# A nanobody against haloalkane dehalogenase, one replacement at a time

Our target was a stretch of bacterial haloalkane dehalogenase, an enzyme that hydrolyses carbon–halogen bonds. The site combined a helical segment with neighbouring strands and loops. Every structure and binding effect described here was inferred by computation, and none was measured.

The target sequence: MDVLRTPYERFTDLPGFPFDPHYVEVGGLRMHYLDEGPAGGDVVLLLHGEPSWSYLYRTMIPVLVDAGLRAVAIDLVGFGRSDKPADRADYTYQAHVDWTWGAVAALGLADITLVCQD

The starting nanobody: QVQLVESGGGLVQAGGSLRLSCVVSGSTFSSNPYGWYRQAPGKQRELVAAILDESGTFYVDSVKGRFTISKDNAKKTVYLQMNSLKPEDTADYFCNLRFADDPNKNVWGQGTQVTVSS

Residues are numbered sequentially along each chain, without an antibody numbering scheme. At the start, the binder met the target helix through Pro33 in CDR1, the first binding loop, along with framework Leu47, Ala50 and Leu52 in CDR2, and Arg98 and Pro103 in CDR3. Its Phe58 and Ser55, both in CDR2, reached the adjoining strands and loops. Each trial made one replacement in the parent sequence, meaning the best design up to that point.

## CDR2 beside the target's C-terminal end

We begin with S55Y, which was predicted to bind far less avidly than the parent sequence. The binder's Ser55 had rested against target Gln117, but with tyrosine no reliable pose emerged. The aromatic ring probably needed more room than this spot offered.

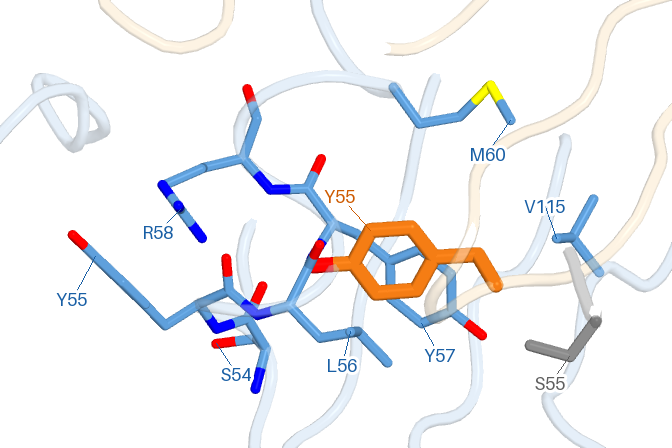
S55Y laid onto the parent's pose near target Leu56, Tyr57 and Val115, with the old side chain gray, the new one orange and target residues blue. In every panel, a dashed line is a polar contact in that particular model; the description keeps to bonds found in a majority of the models.

For modelled binding, E54K next door was neither a gain nor a loss. Glutamate had only grazed target Asp118, and lysine only grazed target Gln117. The position seemed too peripheral for charge reversal to matter, and the parent kept its glutamate.

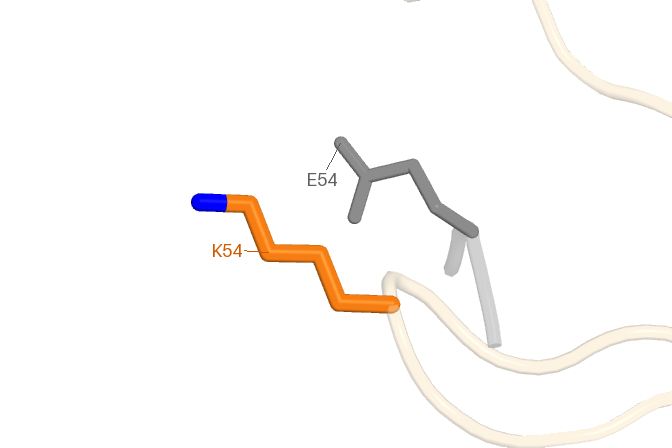
E54K, with no target residue near enough to be drawn.

The binder bearing I51P was expected to stick far worse than the parent. Its Ile51 had scarcely reached target Met60, yet the variant had no dependable pose. Proline restricts the backbone and removes an amide hydrogen, so it may have distorted the start of CDR2.

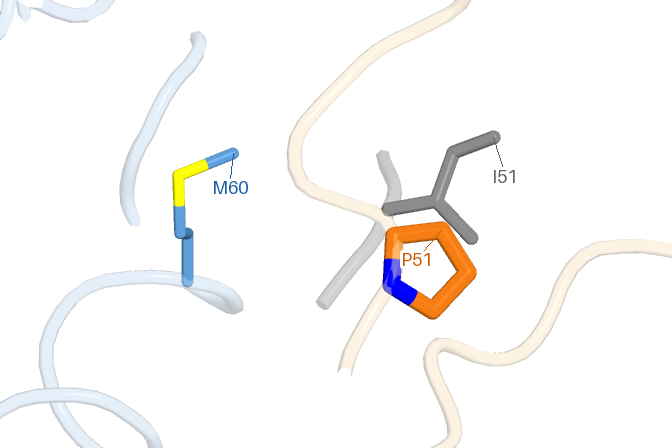
I51P beside target Met60.

## CDR1 and CDR3 along the helix

Introduced into the parent sequence, P33L produced a large gain in predicted binding. In CDR1, proline had lain against target Thr59 and Val63, and leucine kept both while adding Met60. CDR3 shifted too: the binder's Ala100 made a backbone hydrogen bond to target Arg58, its Pro103 settled against target Gly16 and Arg58, and its Arg98 and Pro103 left target Pro62. Either added hydrophobic contact or a freer backbone could have been responsible. This design became the parent.

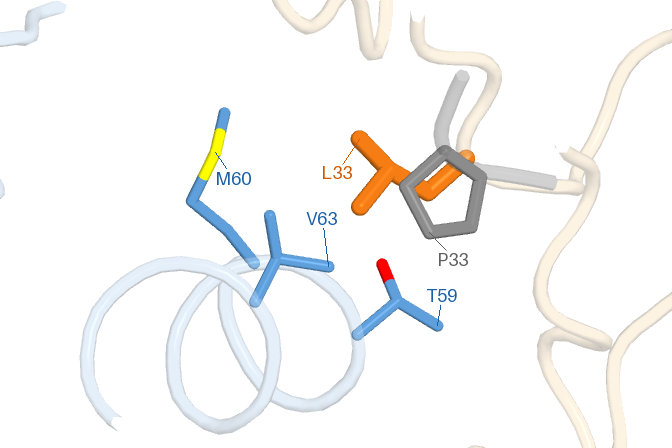
P33L facing target Thr59, Met60 and Val63.

With L33Y, the binder was computed to grip far worse than its new parent. Where leucine had fitted against target Thr59, Met60 and Val63, tyrosine left no trustworthy pose. Its rigid ring was probably too bulky so close to the helix.

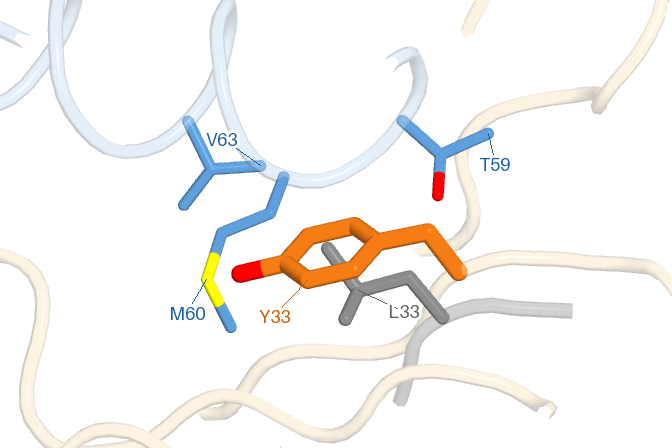
L33Y facing target Thr59, Met60 and Val63.

The binder with D101Y, in CDR3, was predicted to bind about as avidly as the parent. Aspartate had brushed target Pro15 and Gly16, while tyrosine leaned more fully on Pro15. Aromatic rings often pair well with proline, but this contact brought no clear benefit, and the replacement was not kept.

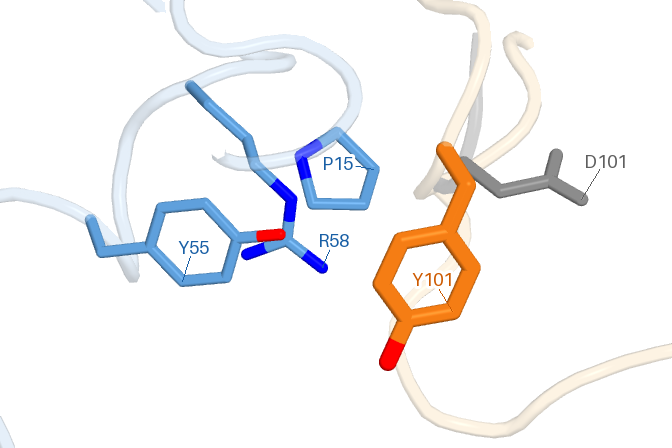
D101Y near target Pro15, Tyr55 and Arg58.

Back in CDR1, L33G was neither a step forward nor a step back in computed binding. Glycine gave up leucine's packing and barely reached target Thr59. Meanwhile, binder Arg98 regained target Pro62, and binder Asp101 formed a backbone-to-backbone hydrogen bond with target Gly16. Those contacts may have compensated, but the result also suggested that the earlier gain owed much to removing proline. Leucine stayed.

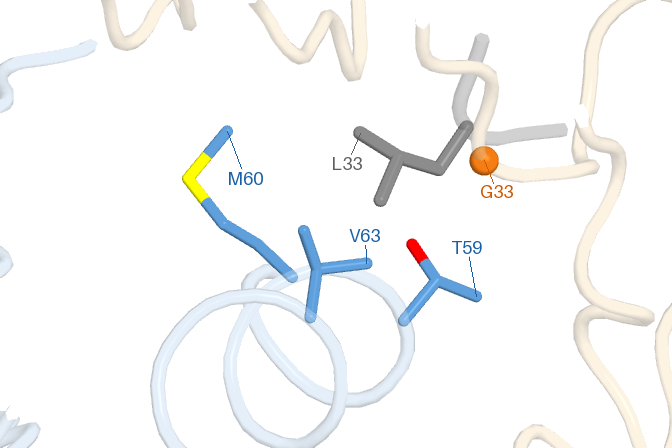
L33G facing target Thr59, Met60 and Val63.

The binder bearing L33R stuck far worse in the prediction. Leucine's fit on the helix gave way to an uncertain pose. Arginine is long and charged, probably a poor match for the tight, largely nonpolar space by target Met60 and Val63.

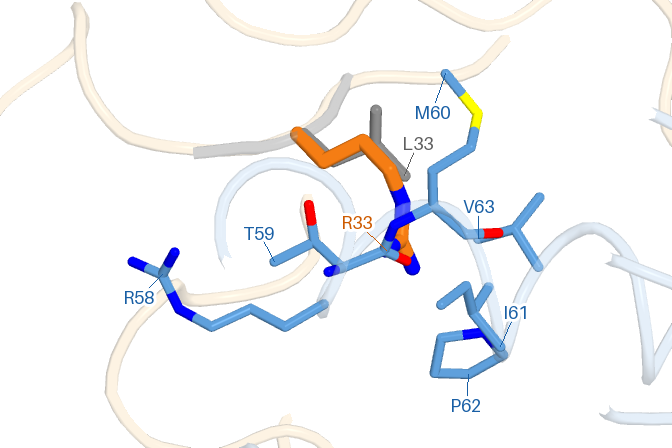
L33R laid onto the parent's pose, beside target residues Arg58 through Val63.

## CDR2 and CDR3 on either side of the site

Introduced into CDR2, D53Q produced a large loss in modelled binding. Neither aspartate nor glutamine held a steady contact with the target, so the contacts did not explain this result.

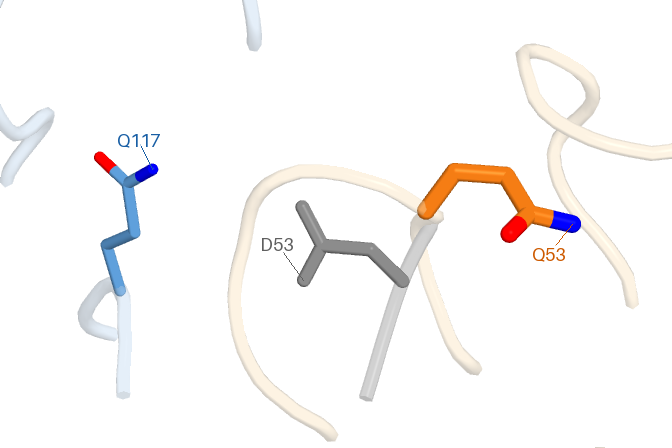
D53Q near target Gln117.

With D101G, the predicted grip was about the same, and the parent was retained. Glycine skimmed target Pro15 and Gly16 just as aspartate had. In this parent, the side chain at this CDR3 position appeared to contribute little.

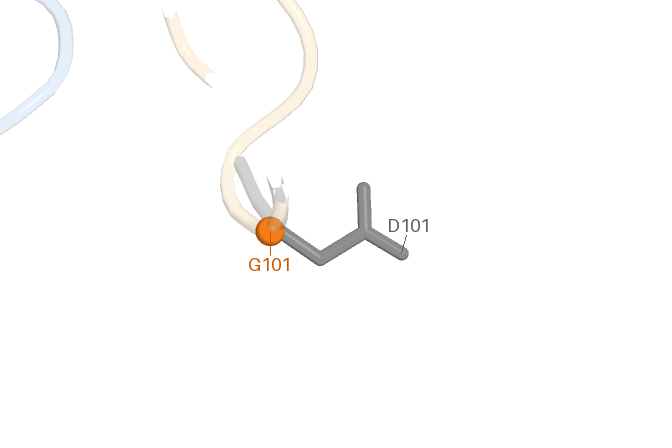
D101G, with no target residue close enough to appear.

The binder with F58L was expected to bind far less avidly. Its CDR2 phenylalanine had spanned target Val44, Leu64, Leu69, Thr113 and Val115. Leucine reached only Leu64, and binder Leu47 also lost target Ala67. Hydrophobic character alone was apparently not enough, as this broad patch seemed to need the ring's size and shape.

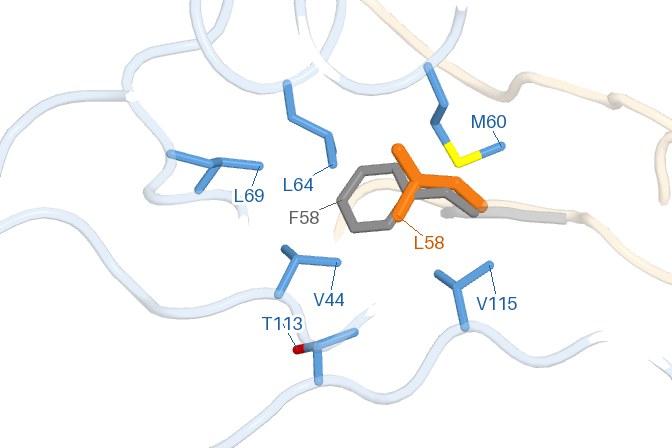
F58L among target Val44, Met60, Leu64, Leu69, Thr113 and Val115.

In terms of predicted binding, G56H was a long step backward. This CDR2 glycine had lightly touched target Met60, Val115 and Cys116, and the histidine variant could not be placed with confidence. The ring may have crowded the target, or the loop may have needed backbone angles that favor glycine.

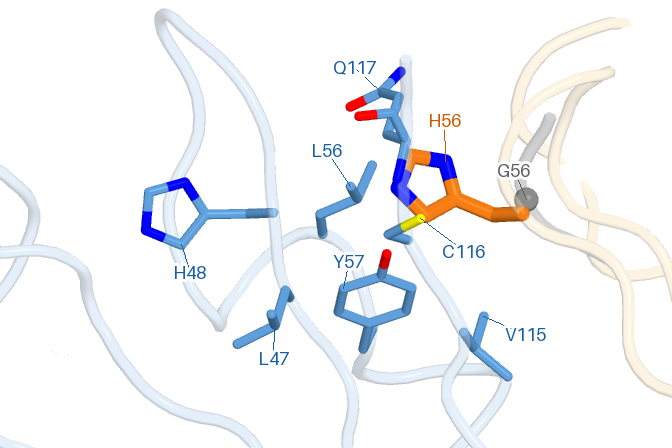
G56H laid onto the parent's pose, near target Leu56, Tyr57, Val115, Cys116 and Gln117.

The binder bearing P103S was modelled to stick about as well as the parent. In CDR3, proline had pressed against target Gly16, Arg58 and Thr59, whereas serine only brushed Gly16 and Arg58. A new hydrogen bond between the backbones of binder Gly56 and target Cys116 may have offset the lost packing. Proline remained.

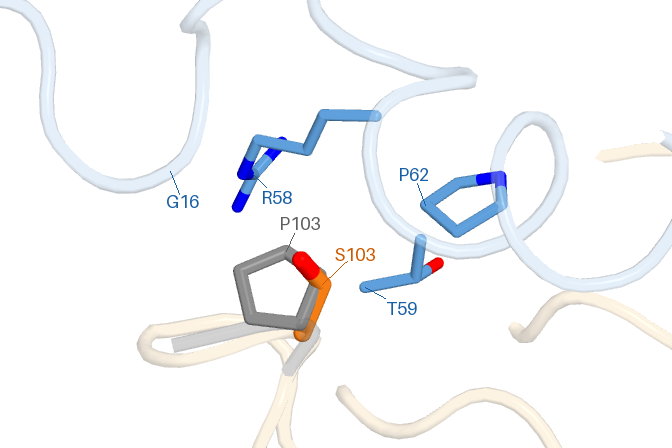
P103S near target Gly16, Arg58, Thr59 and Pro62.

Introduced into the parent sequence, D53E produced a gain in predicted binding. Aspartate had made no lasting contact from this CDR2 position, but glutamate, one methylene longer, lay against target Leu56. Reach could not be the whole explanation, because the similarly sized glutamine had fared so poorly. Length and negative charge may have been needed together. Glu53 joined Leu33 in the parent sequence.

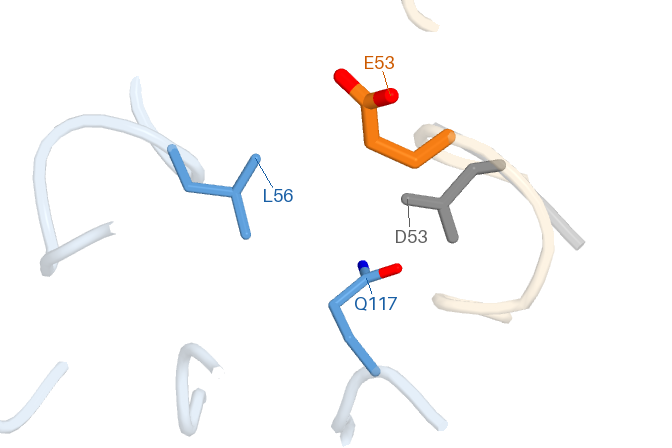
D53E near target Leu56 and Gln117.

With D101Y, now made in the updated parent, the binder was predicted to grip far worse. Aspartate had no steady target contact here, and tyrosine merely grazed target Pro15 and Gly16. Over in CDR2, binder Glu53 lost target Leu56, and binder Ser55 lost a hydrogen bond to the backbone of target Asp118. A previously neutral replacement had become costly, perhaps by shifting how the whole nanobody sat.

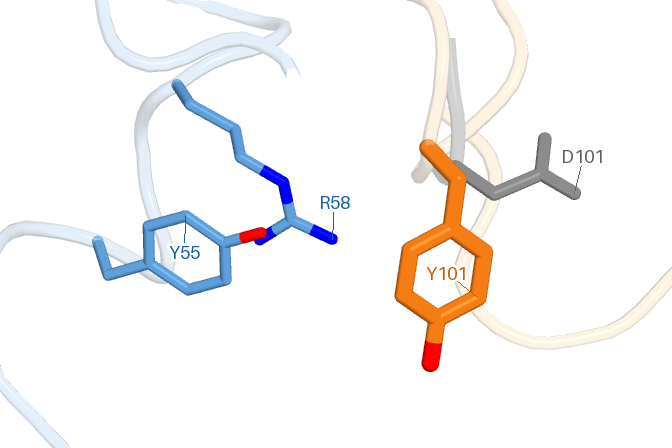
D101Y near target Tyr55 and Arg58.

The binder with P103V was computed to bind less avidly than the parent. Valine kept proline's contacts with target Gly16, Arg58 and Thr59 and added Pro62. However, binder Glu53 left target Leu56, and the binder's framework Lys64 lost its hydrogen bond to target Thr113. The distant losses seemed to outweigh the extra local packing.

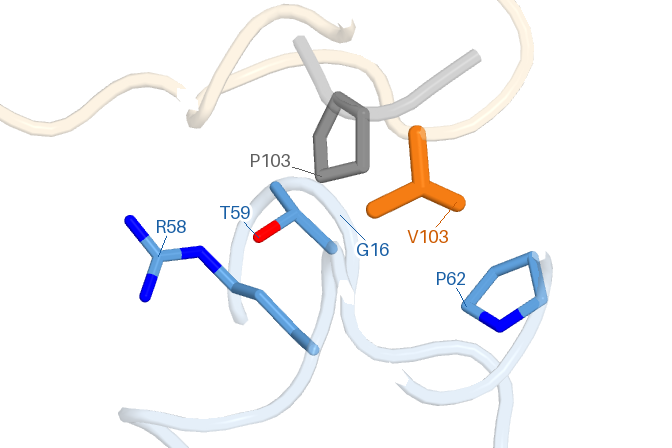
P103V near target Gly16, Arg58, Thr59 and Pro62.

## CDR2 near target Leu56 and Gln117

For modelled binding, L52A was a major step backward. In this parent, binder Leu52 lay against target Leu56 and Tyr57, while alanine only just reached target Thr59. The loop rearranged: binder Ala50 met target Met60, and binder Ser55 traded its bond to target Asp118 for one to the backbone of target Leu56, also touching Tyr57. Binder Glu53 and Phe58 lost target Leu56 and Val115, respectively. Leucine's bulk had probably helped hold CDR2 in position.

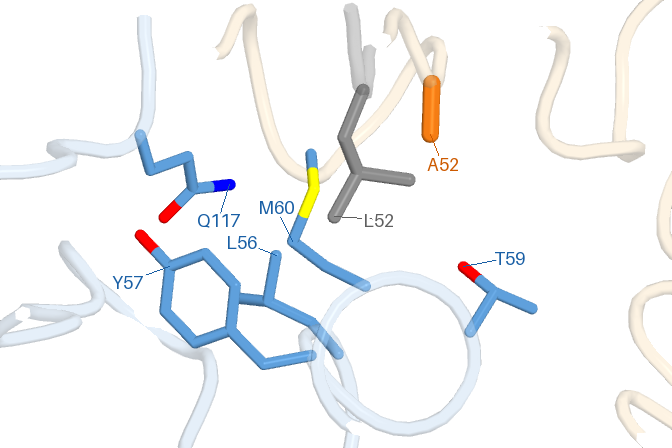
L52A among target Leu56, Tyr57, Thr59, Met60 and Gln117.

The binder bearing E54L was expected to stick far worse than the parent. Both side chains barely reached target Gln117, but binder Glu53 again lost target Leu56, and binder Ser55 lost its bond to target Asp118. Since lysine had been tolerated, albeit in an earlier parent, this position may have preferred a polar residue of either charge.

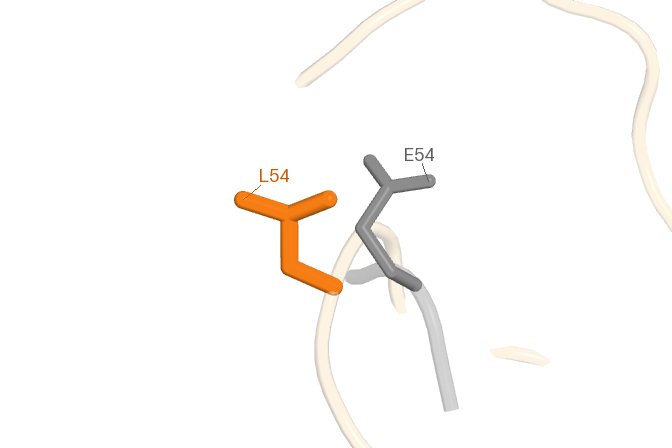
E54L, with no target residue within drawing distance.

## The interface as a whole

The best design carried P33L and D53E. It was predicted to bind far better than the starting nanobody, and its interface was modelled with confidence.

Its sequence: QVQLVESGGGLVQAGGSLRLSCVVSGSTFSSNLYGWYRQAPGKQRELVAAILEESGTFYVDSVKGRFTISKDNAKKTVYLQMNSLKPEDTADYFCNLRFADDPNKNVWGQGTQVTVSS

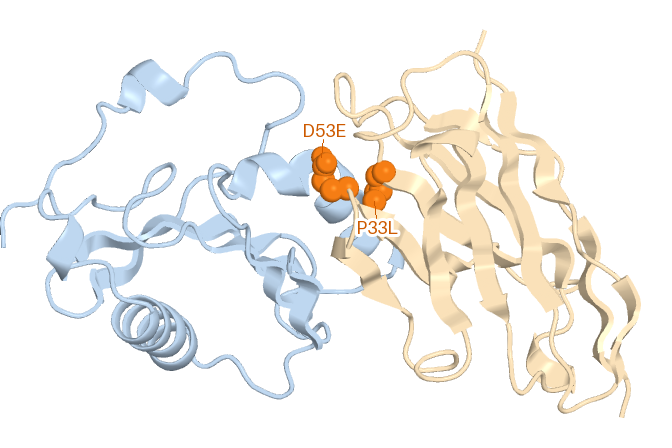
The final complex, with the target pale blue, the binder pale orange and the side chains from P33L and D53E as orange spheres.

So what did this target want from a binder? Along the helix, the predictions favored a compact residue other than proline at binder position 33. Leucine covered target Thr59, Met60 and Val63, though glycine did about as well. Binder Leu47 rested on target Val63 and Ala67, binder Arg98 formed a salt bridge with target Asp66, and binder Ala100 and Lys64 supplied hydrogen bonds, although none of these was tested by replacement. At binder position 103, proline or serine was acceptable, while valine was disfavored.

In the binder's CDR2, the predictions favored an aromatic ring at 58 for the broad hydrophobic patch, leucine's bulk at 52 against target Leu56 and Tyr57, and glutamate at 53. They also favored a polar residue at 54 and small residues at 55 and 56.

They argued against proline at binder position 51, large side chains at 33, 55 or 56, and any trimming of Leu52 or Phe58 to the smaller residues tried. Even a peripheral position such as 101 depended on the rest of the sequence, so the favored designs were those that kept CDR2 seated while CDR1 and CDR3 met the helix.